# Nanobody variants against caffeine dehydrogenase subunit gamma

The site on caffeine dehydrogenase subunit gamma poses a mixed chemical problem. Positively charged arginines lie close to acidic side chains, with prolines, a tyrosine and small nonpolar patches between them. A binder has to cover the nonpolar surface without stranding polar groups, and must place its own charges beside suitable partners. The binder here is a nanobody, a single antibody domain that makes contact mainly through three loops, CDR1 to CDR3.

Structures and outcomes alike are computed: each effect is an interface score from a structure prediction model, and no experiment has confirmed any of them.

Target sequence: MSMHTIHCQINGKPRELNTEGRRTLGDLLRHDVGLTGTHYGCEHGVCGACTILFDGRTTRACLTLAVQADGHAITTVEGLANPDGTLSILQQAFHECHALQCGFCTPGMLATLTELIRDNPDPTEAEIRDALTGNLCRCTGYQSIVDAALLAAKRYREIGMAVSREETK

Starting nanobody sequence: EVQLVESGGGVVQPGGSLRLSCAASGSISSIDSVAWYRQAPGKQRELVALINSSGRIKSADSVKGRFTISRVNAKDTVYLQMNSLRPEDTALYYCYMMDFLGVDGRAYWGQGTLVTVSS

Backbone model:
């Protein structure tokens, strides 16, 4: 009888949840909160399909206990869309670069690349490939995902430049 | 509307030092990463140094050991300490800040401050 009350933020919304001490964060998200965009591949942390953002950092939801989320902020793929529900720059870049094949690995890839671009707005191809070493994909080659990350990072950098006073000369 | 204001540029002799600063004029809800970029005449804008929200720093190889980026989180102010300046460091230096609102953020660019290193 190890029921715990936890208080966390999930996709920007405060939640109060009761959970068993052994329950994984992935199970909490999928079954108790109904956020099923997080996928399980291996459940041993090697494939990366369960990658989410935990306080803005990548975390394997299948290796994290739900009780560890108490006092923390969780972002899943459902929370990676714009507030109005439109595709993000990164998601649109995935579409444009044909990085969306089967969709199984995509939630984890988006989480990893979101962290990367926040930390490094001008990543090199090598840095992108290094960040993706923990995210296995069997549906596409990594080149299309790398191309999408480069395109997205460039677009994020270009936001706001269109209103520069330099354009008026 | 948010604007970044750079200061601290100028003319300096080789081996000299300058300290650039950048402050936001306006409200930024959160800042995930801050950086300095530079653009020399006839060249593309390039990253000089960045510091993320956890304090991790990335610098261009050409400035490692000579330039130090720092930020004062409470004031949304970013500094670039430039030591041992060389003529090849002559460029227009731009402040860059990313305010990540959910997934799509807003990038803010300053107008630039000129650094000239002449012998």
């Amino acid at each position: 009888m190890s029921m715990h009350t936890i208080h966390c933020q999930i996709n920007g919304k405060p939640r109060e949840l009761n959970t068993e001490g052994r329950r994984t964060l992935g199970d909490l998200l999928r079954h108790d909160v109904g956020l099923t965009g997080t996928h399980y591949g291996c459940e041993h942390g090697v494939c990366g399909a369960c990658t989410i953002l935990f306080d803005g950092r990548t975390t394997r939801a299948c290796l994290t206990l739900a009780v560890q989320a108490d006092g923390h902020a969780i972002t899943t793929v459902e929370g990676l869309a714009n507030p109005d529900g439109t595709l993000s720059i990164l998601q649109q870049a995935f579409h444009e670069c044909h990085a969306l094949q089967c969709g199984f690995c995509t939630p984890g890839m988006l989480a990893t690349l979101t962290e990367l671009i926040r930390d490094n707005p001008d990543p090199t191809e090598a840095e992108i490939r290094d960040a993706l070493t923990g995210n296995l994909c069997r549906c596409t080659g990594y080149q299309s995902i790398v191309d999408a990350a480069l395109l997205a990072a460039k677009r994020y950098r270009e936001i706001g430049m269109a209103v520069s006073r330099e354009e008026t000369k | 509307e948010v604007q970044l204001v750079e200061s601290g540029g100028g003319v300096v002799q080789p081996g000299g030092s300058l300290r650039l600063s950048c402050a936001a004029s306006g409200s930024i809800s959160s800042i995930d990463s801050v950086a300095w970029y530079r653009q020399a005449p006839g060249k593309q804008r390039e990253l000089v140094a960045l510091i993320n929200s956890s304090g991790r720093i990335k610098s261009a190889d050409s400035v490692k050991g000579r330039f130090t980026i720092s930020r004062v989180n409470a004031k949304d102010t970013v500094y670039l300490q430039m030591n041992s300046l060389r003529p090849e460091d002559t460029a227009l230096y731009y402040c860059y800040m990313m305010d990540f609102l959910g997934v799509d953020g807003r990038a803010y660019w300053g107008q630039g401050t000129l650094v000239t290193v002449s012998s």

Residues are numbered sequentially along each chain, not by an antibody scheme. The target site included Arg118, Asp119, Pro121, Asp122 and Glu127, with Leu80 to Pro83, Ser88, Ile89, Tyr156 and Arg157 nearby. The starting nanobody was the first template. Each variant was compared with the current template and replaced it only if it ranked higher.

## 1. V103G

V103G removed the side chain of Val103 in CDR3. The variant ranked level with the template, which was kept. Val103 had packed against target Leu80, Ala81 and Ser88, whereas Gly103 only grazed Asn82. The nonpolar side chain therefore seems to have added little to the predicted binding, even though it touched three residues.

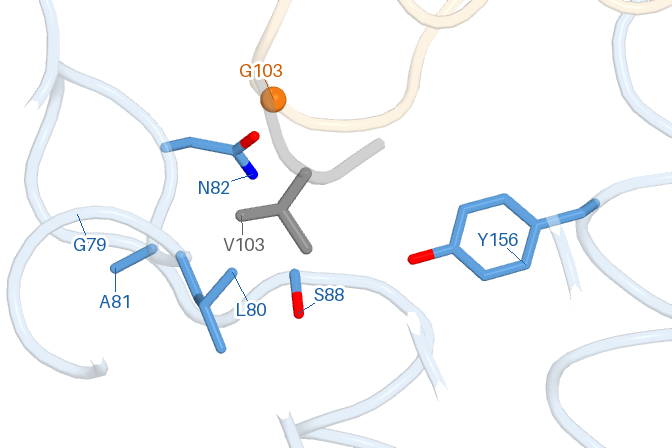
Close-up of V103G, with the old side chain in gray, the new one in orange and target residues including Leu80, Ala81, Asn82 and Ser88 in blue. Only one of the repeated predictions is pictured each time, with dashes for its possible hydrogen bonds; a bond that most other predictions lack is treated as absent in the text.

## 2. K58S

K58S replaced a long, positively charged CDR2 side chain with a short, neutral one. It was predicted to weaken binding, so the template stayed. Lys58 had formed a salt bridge with target Glu127 and hydrogen bonds to Asn120 and the backbone of Asp122. The model did not place Ser58 reliably. Serine carries no charge to pair with Glu127, which probably accounts for the loss.

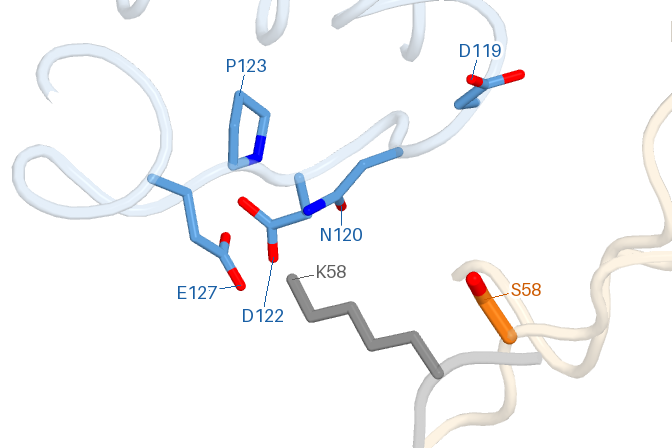
Close-up of K58S beside target Asp119, Asn120, Asp122, Pro123 and Glu127.

## 3. L50F and F100I

This variant combined L50F in CDR2 with F100I in CDR3. It ranked lower than the template and was not carried forward. Leu50 had made only slight contact with target Asp119, Asn120 and Pro121, while Phe100 had packed on Arg118. Neither new side chain was positioned with confidence. Losing the aromatic ring beside Arg118 may have hurt, but the two mutations cannot be separated.

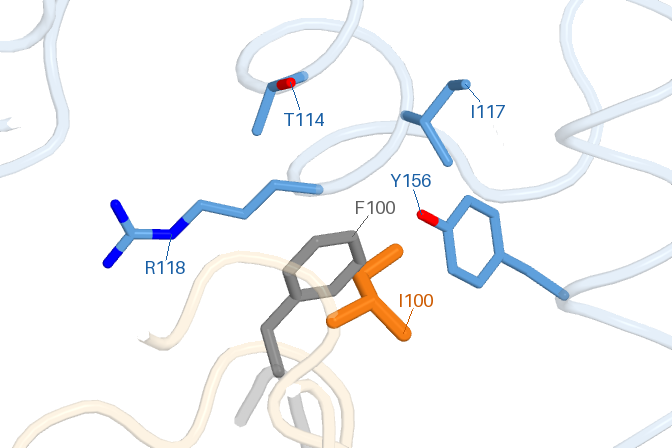
Close-up of F100I beside target Thr114, Ile117, Arg118 and Tyr156.

## 4. Y96N and F100I

Here F100I was paired with Y96N, also in CDR3. The pair was computed to be unfavorable, and the template was retained. Tyr96 had packed on target Pro121 and Arg157, and Phe100 on Arg118. Both replacements lacked a dependable predicted position. The variant gave up two aromatic rings at once, a plausible reason for the drop, though the share of each is unknown.

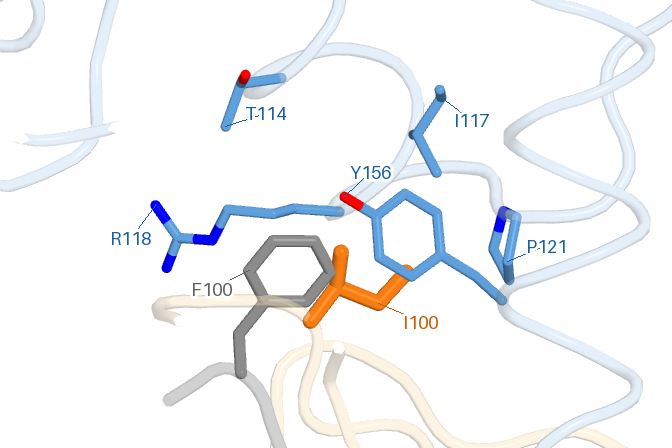
Close-up of F100I beside target Thr114, Ile117, Arg118, Pro121 and Tyr156.

## 5. G105R

G105R put a large, positively charged side chain into CDR3. The variant was predicted to bind about as tightly as the template, which remained in place. Gly105 had lightly touched target Tyr156 and Ile159; Arg105 held no lasting contact. Elsewhere, Asp104 lost its hydrogen bond to Tyr156, while Met98 gained packing on Arg118 and the binder's Arg45 gained packing on Met161. These shifts may have offset one another, but the contacts do not settle it.

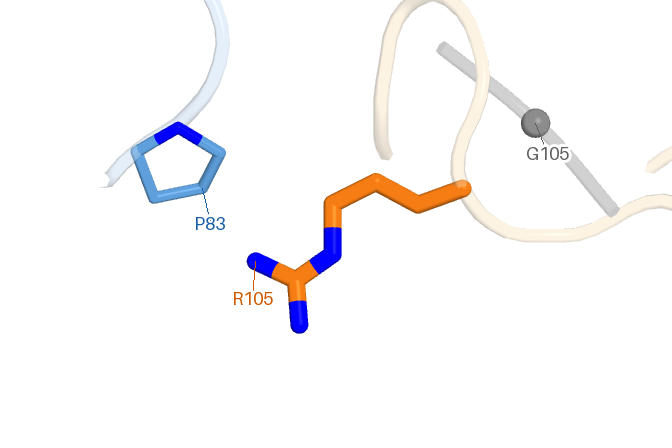
Close-up of G105R beside target Pro83.

## 6. L50F and D104S

L50F returned, this time with D104S in CDR3. Binding was predicted to be weaker than with the template, so neither mutation was kept. Asp104 had packed on target Ser88, Ile89 and Tyr156, with hydrogen bonds to Tyr156 and the backbone of Ile89. The model was unsure where Phe50 and Ser104 sat. Serine is shorter than aspartate and may not have replaced those contacts, but L50F could also have contributed.

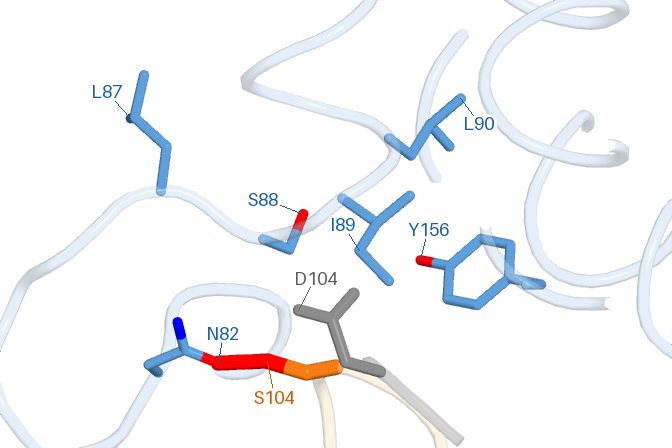
Close-up of D104S beside target residues including Asn82, Ser88, Ile89 and Tyr156.

## 7. S33N, Y96R and V103T

This triple variant changed Ser33 in CDR1 to asparagine, and Tyr96 and Val103 in CDR3 to arginine and threonine. It ranked below the template and was set aside. Ser33 had hydrogen-bonded to the backbone of target Arg118 and packed on Pro121, which Tyr96 also covered along with Arg157. None of the three new side chains had a trustworthy placement. Y96R brought positive charge towards Arg157, a likely penalty, though the three effects remain entangled.

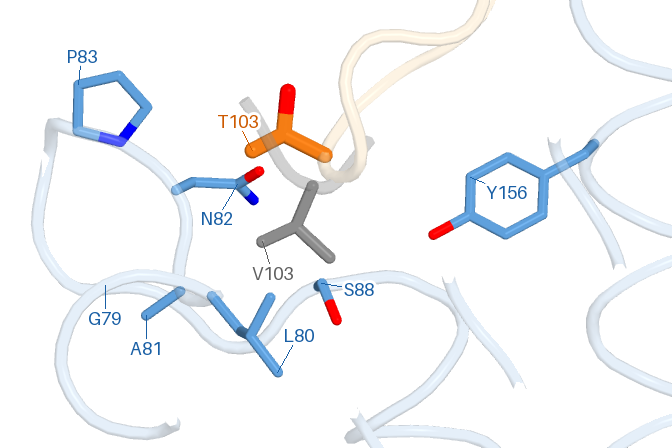
Close-up of V103T beside target residues including Leu80, Ala81, Asn82, Ser88 and Tyr156.

## 8. V103P

V103P placed a rigid proline at the CDR3 position. No meaningful change in predicted binding followed, and the template stood. Pro103 kept the packing on target Leu80, Ala81 and Ser88, added Asn82, and formed a backbone hydrogen bond to Tyr156. Meanwhile, Asp104 lost its own hydrogen bond to Tyr156, and Ala107 lost its packing on Arg157. The gains and losses may have roughly cancelled.

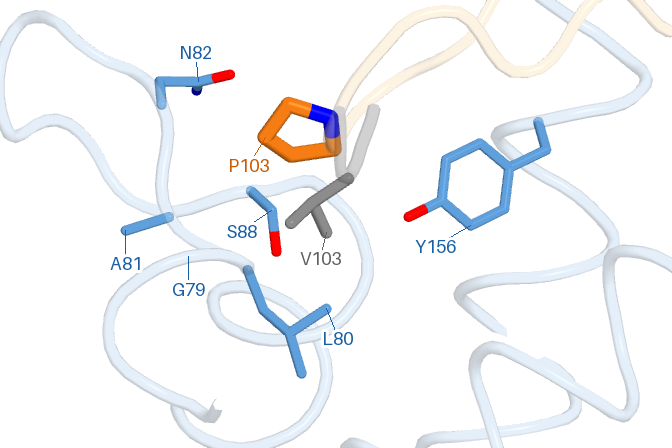
Close-up of V103P beside target residues including Leu80, Ala81, Asn82, Ser88 and Tyr156.

## 9. S33P and D104T

S33P in CDR1 was joined by D104T in CDR3. The double variant was computed to be unfavorable, leaving the template unchanged. Ser33 had supplied a hydrogen bond to the backbone of target Arg118, and Asp104 had bonded to Tyr156 and the backbone of Ile89. Neither replacement was confidently located. Proline's side chain cannot hydrogen-bond as serine's does, which may explain part of the loss.

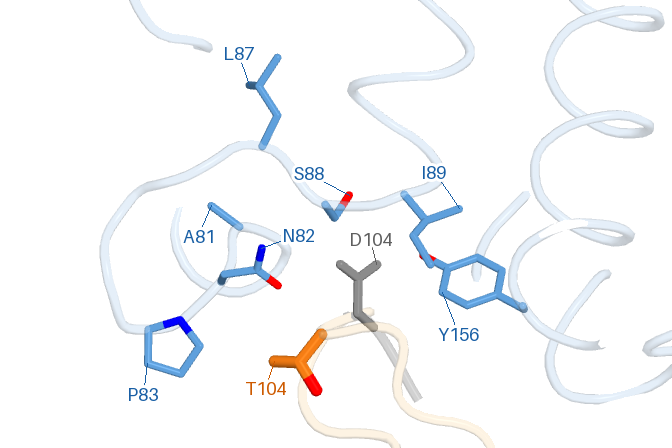
Close-up of D104T beside target residues including Asn82, Ser88, Ile89 and Tyr156.

## 10. D104N

D104N exchanged a negatively charged side chain for a neutral one of nearly the same size. The variant and the template ranked about equally, so the template was kept. Asn104 retained the hydrogen bond to the backbone of target Ile89 and the packing on that residue. It gained a hydrogen bond to Asn82 but lost contact with Ser88 and Tyr156. The negative charge thus appears not to have been essential.

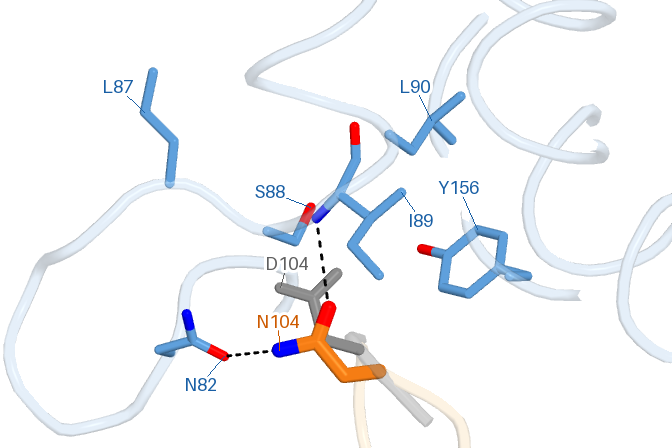
Close-up of D104N beside target residues including Asn82, Ser88, Ile89 and Tyr156.

## 11. L50M and F100M

This variant set methionine at position 50 in CDR2 and position 100 in CDR3. Its predicted binding matched that of the template, which was not replaced. Met50 packed on target Asn120 and Pro121, where Leu50 had made only slight contact, and Met100 kept the packing on Arg118. Methionine is flexible and nonpolar, so it plausibly preserved the coverage at both places.

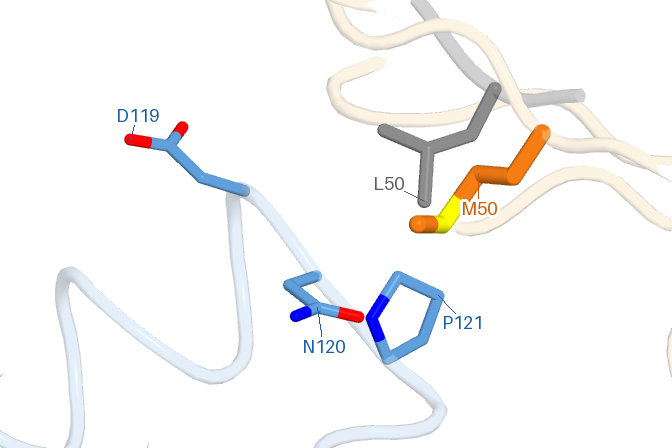
Close-up of L50M beside target Asp119, Asn120 and Pro121.

## 12. G102W

G102W introduced the largest natural side chain at a CDR3 glycine. The variant ranked neither higher nor lower, and the template remained. Gly102 had made a backbone hydrogen bond to target Arg118; Trp102 showed no stable contact at all. The added aromatic surface apparently found nothing to cover, and why losing the hydrogen bond cost so little is unclear.

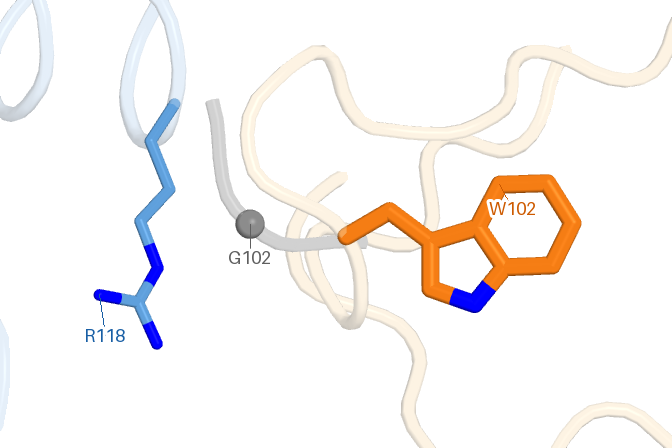
Close-up of G102W beside target Arg118.

## 13. Y96F

Y96F removed only the hydroxyl group from the ring at this CDR3 position. The variant ranked far higher than the template and became the new one. Phe96 kept the packing on target Pro121 and Arg157, and Phe100 gained contact with Ile117. Tyr96 had shown no hydrogen bond to the target, so the likely benefit was to keep the ring while shedding a polar group without a partner.

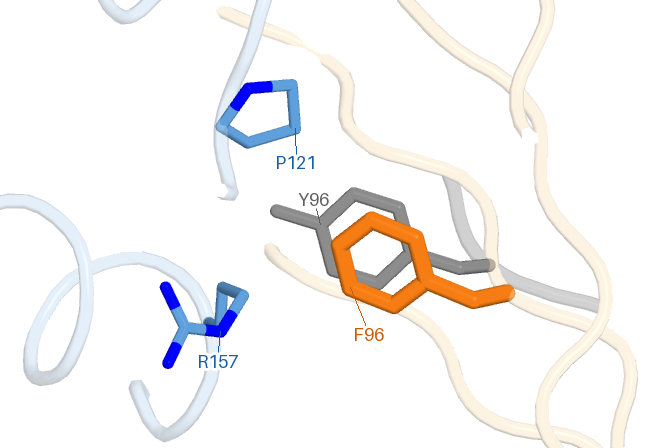
Close-up of Y96F beside target Pro121 and Arg157.

## 14. S33Y

S33Y replaced a small CDR1 side chain with a large aromatic one. It was predicted to weaken binding severely, and the template carrying Phe96 was retained. Ser33 had hydrogen-bonded to the backbone of target Arg118 and packed on Pro121, but Tyr33 had no confident placement. The most likely problem is size: there may be no room for a tyrosine here.

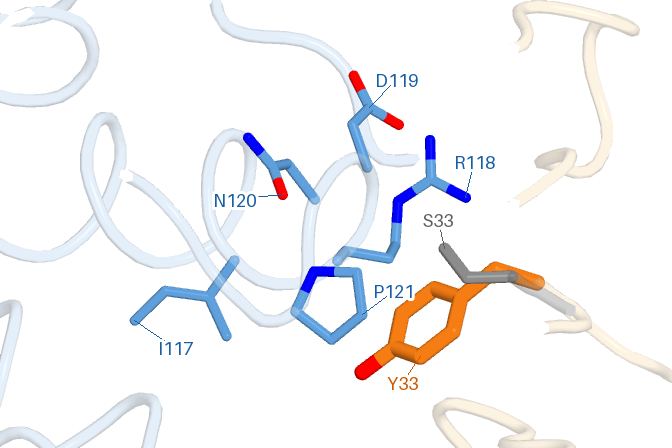
Close-up of S33Y beside target Ile117, Arg118, Asp119, Asn120 and Pro121.

## 15. M98F and D104Q

Two CDR3 mutations, M98F and D104Q, were made together. The variant was predicted to bind more tightly, and both entered the template. Phe98 held the packing on target Tyr156 and added Pro121. Gln104 gave up the contacts of Asp104 with Ser88, Ile89 and Tyr156 and packed on Pro83 instead. Extra aromatic surface from Phe98 may have helped, but the pair does not show which mutation mattered.

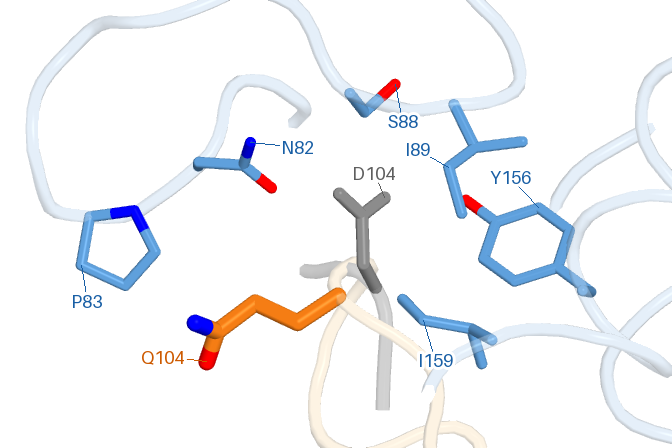
Close-up of D104Q beside target residues including Asn82, Pro83, Ser88, Ile89 and Tyr156.

## 16. K58R and G102L

K58R in CDR2 kept the positive charge, while G102L added a nonpolar side chain in CDR3. Together they ranked far lower, so the template was unchanged. Arg58 preserved the salt bridge with target Glu127 and the hydrogen bond to the backbone of Asp122, and also engaged Asn120. Leu102 merely brushed Pro83. These contacts do not explain so large a loss, nor assign it to either mutation.

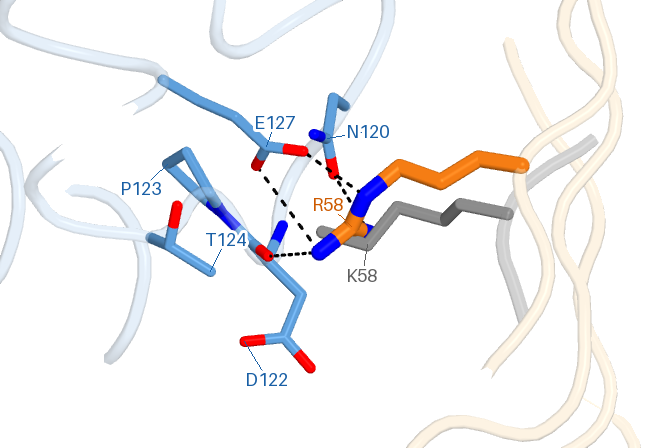
Close-up of K58R beside target Asn120, Asp122, Pro123, Thr124 and Glu127.

## 17. S33V, S54R and V103G

This variant joined S33V in CDR1, S54R in CDR2 and V103G in CDR3. It was computed to be favorable, and all three mutations were carried forward. Val33 packed on target Asp119 and Pro121, where Ser33 had barely reached Pro121. Arg54 packed on Arg57 but lay near the like charges of Arg57 and Arg118. Gly103 kept the backbone hydrogen bond to Tyr156. Nonpolar Val33 beside Pro121 is a plausible source of the gain, though nothing isolates it.

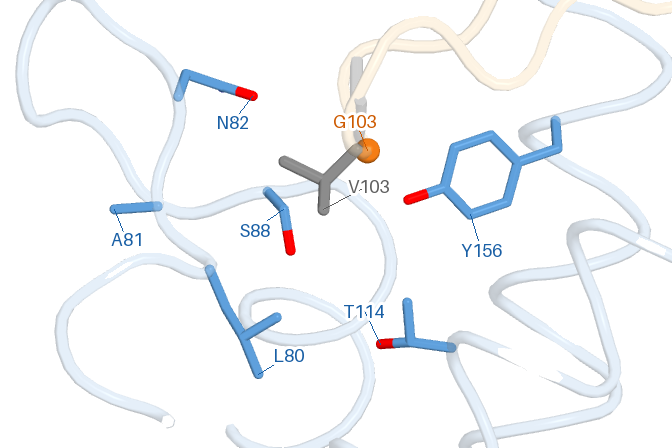
Close-up of V103G beside target residues including Leu80, Asn82, Ser88, Thr114 and Tyr156.

## 18. F96Y, L101V and R106S

F96Y restored the tyrosine hydroxyl, alongside L101V and R106S, all in CDR3. The variant was predicted to bind more weakly, and the template was kept. Tyr96 packed on target Arg157 but no longer on Pro121. Position 101 had no steady contact before or after, and Arg106 had only skimmed Ile159. Returning a polar group to position 96 may have contributed, but the other two mutations cannot be excluded.

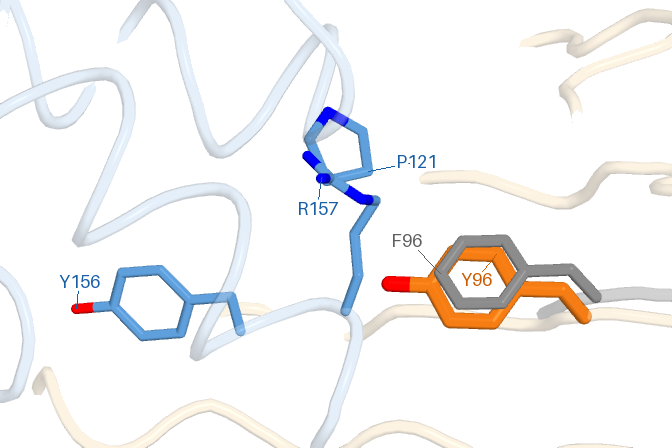
Close-up of F96Y beside target Pro121, Tyr156 and Arg157.

## The best design

The template after the last variant was the best design overall, and it ranked far higher than the starting nanobody. It carried S33V, S54R, Y96F, M98F, V103G and D104Q.

Final nanobody sequence: EVQLVESGGGVVQPGGSLRLSCAASGSISSIDVVAWYRQAPGKQRELVALINSRGRIKSADSVKGRFTISRVNAKDTVYLQMNSLRPEDTALYYCFMFDFLGGQGRAYWGQGTLVTVSS

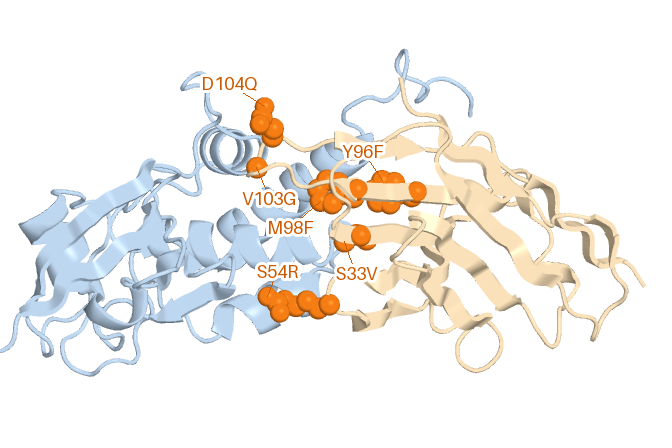
The whole final complex, with the target in pale blue, the binder in pale orange and the side chains that differ from the start shown as orange spheres.

## What this target wants from a binder

The predictions most clearly favored phenylalanine at binder position 96, facing target Pro121 and Arg157. Y96F was a large gain on its own, while asparagine, arginine and a return to tyrosine all appeared in variants that ranked lower, always with other mutations. Phenylalanine at position 98, near Pro121 and Tyr156, came with a gain but was never tested apart from D104Q.

Position 33 called for a side chain that fits beside Pro121. Tyrosine alone was strongly unfavorable, and valine appeared in a successful combination. Position 58 needed more than a small neutral side chain: lysine paired with Glu127, and serine lost ground. Arginine kept that pairing but belonged to a failed double variant, so it remains unresolved.

At position 100, phenylalanine or methionine held the contact with Arg118, while isoleucine occurred only in weaker pairs. Position 104 tolerated asparagine and, in combination, glutamine; the shorter serine and threonine came only in losing combinations. Position 103 was permissive, since glycine and proline each matched valine.

The predictions therefore favor aromatic, nonpolar cover over Pro121, Tyr156 and Arg157, and a positive charge near Glu127. They advise against bulk at position 33 and against giving up the lysine at position 58 for a small neutral residue. The benefit of Arg54, close to two target arginines, remains unproven.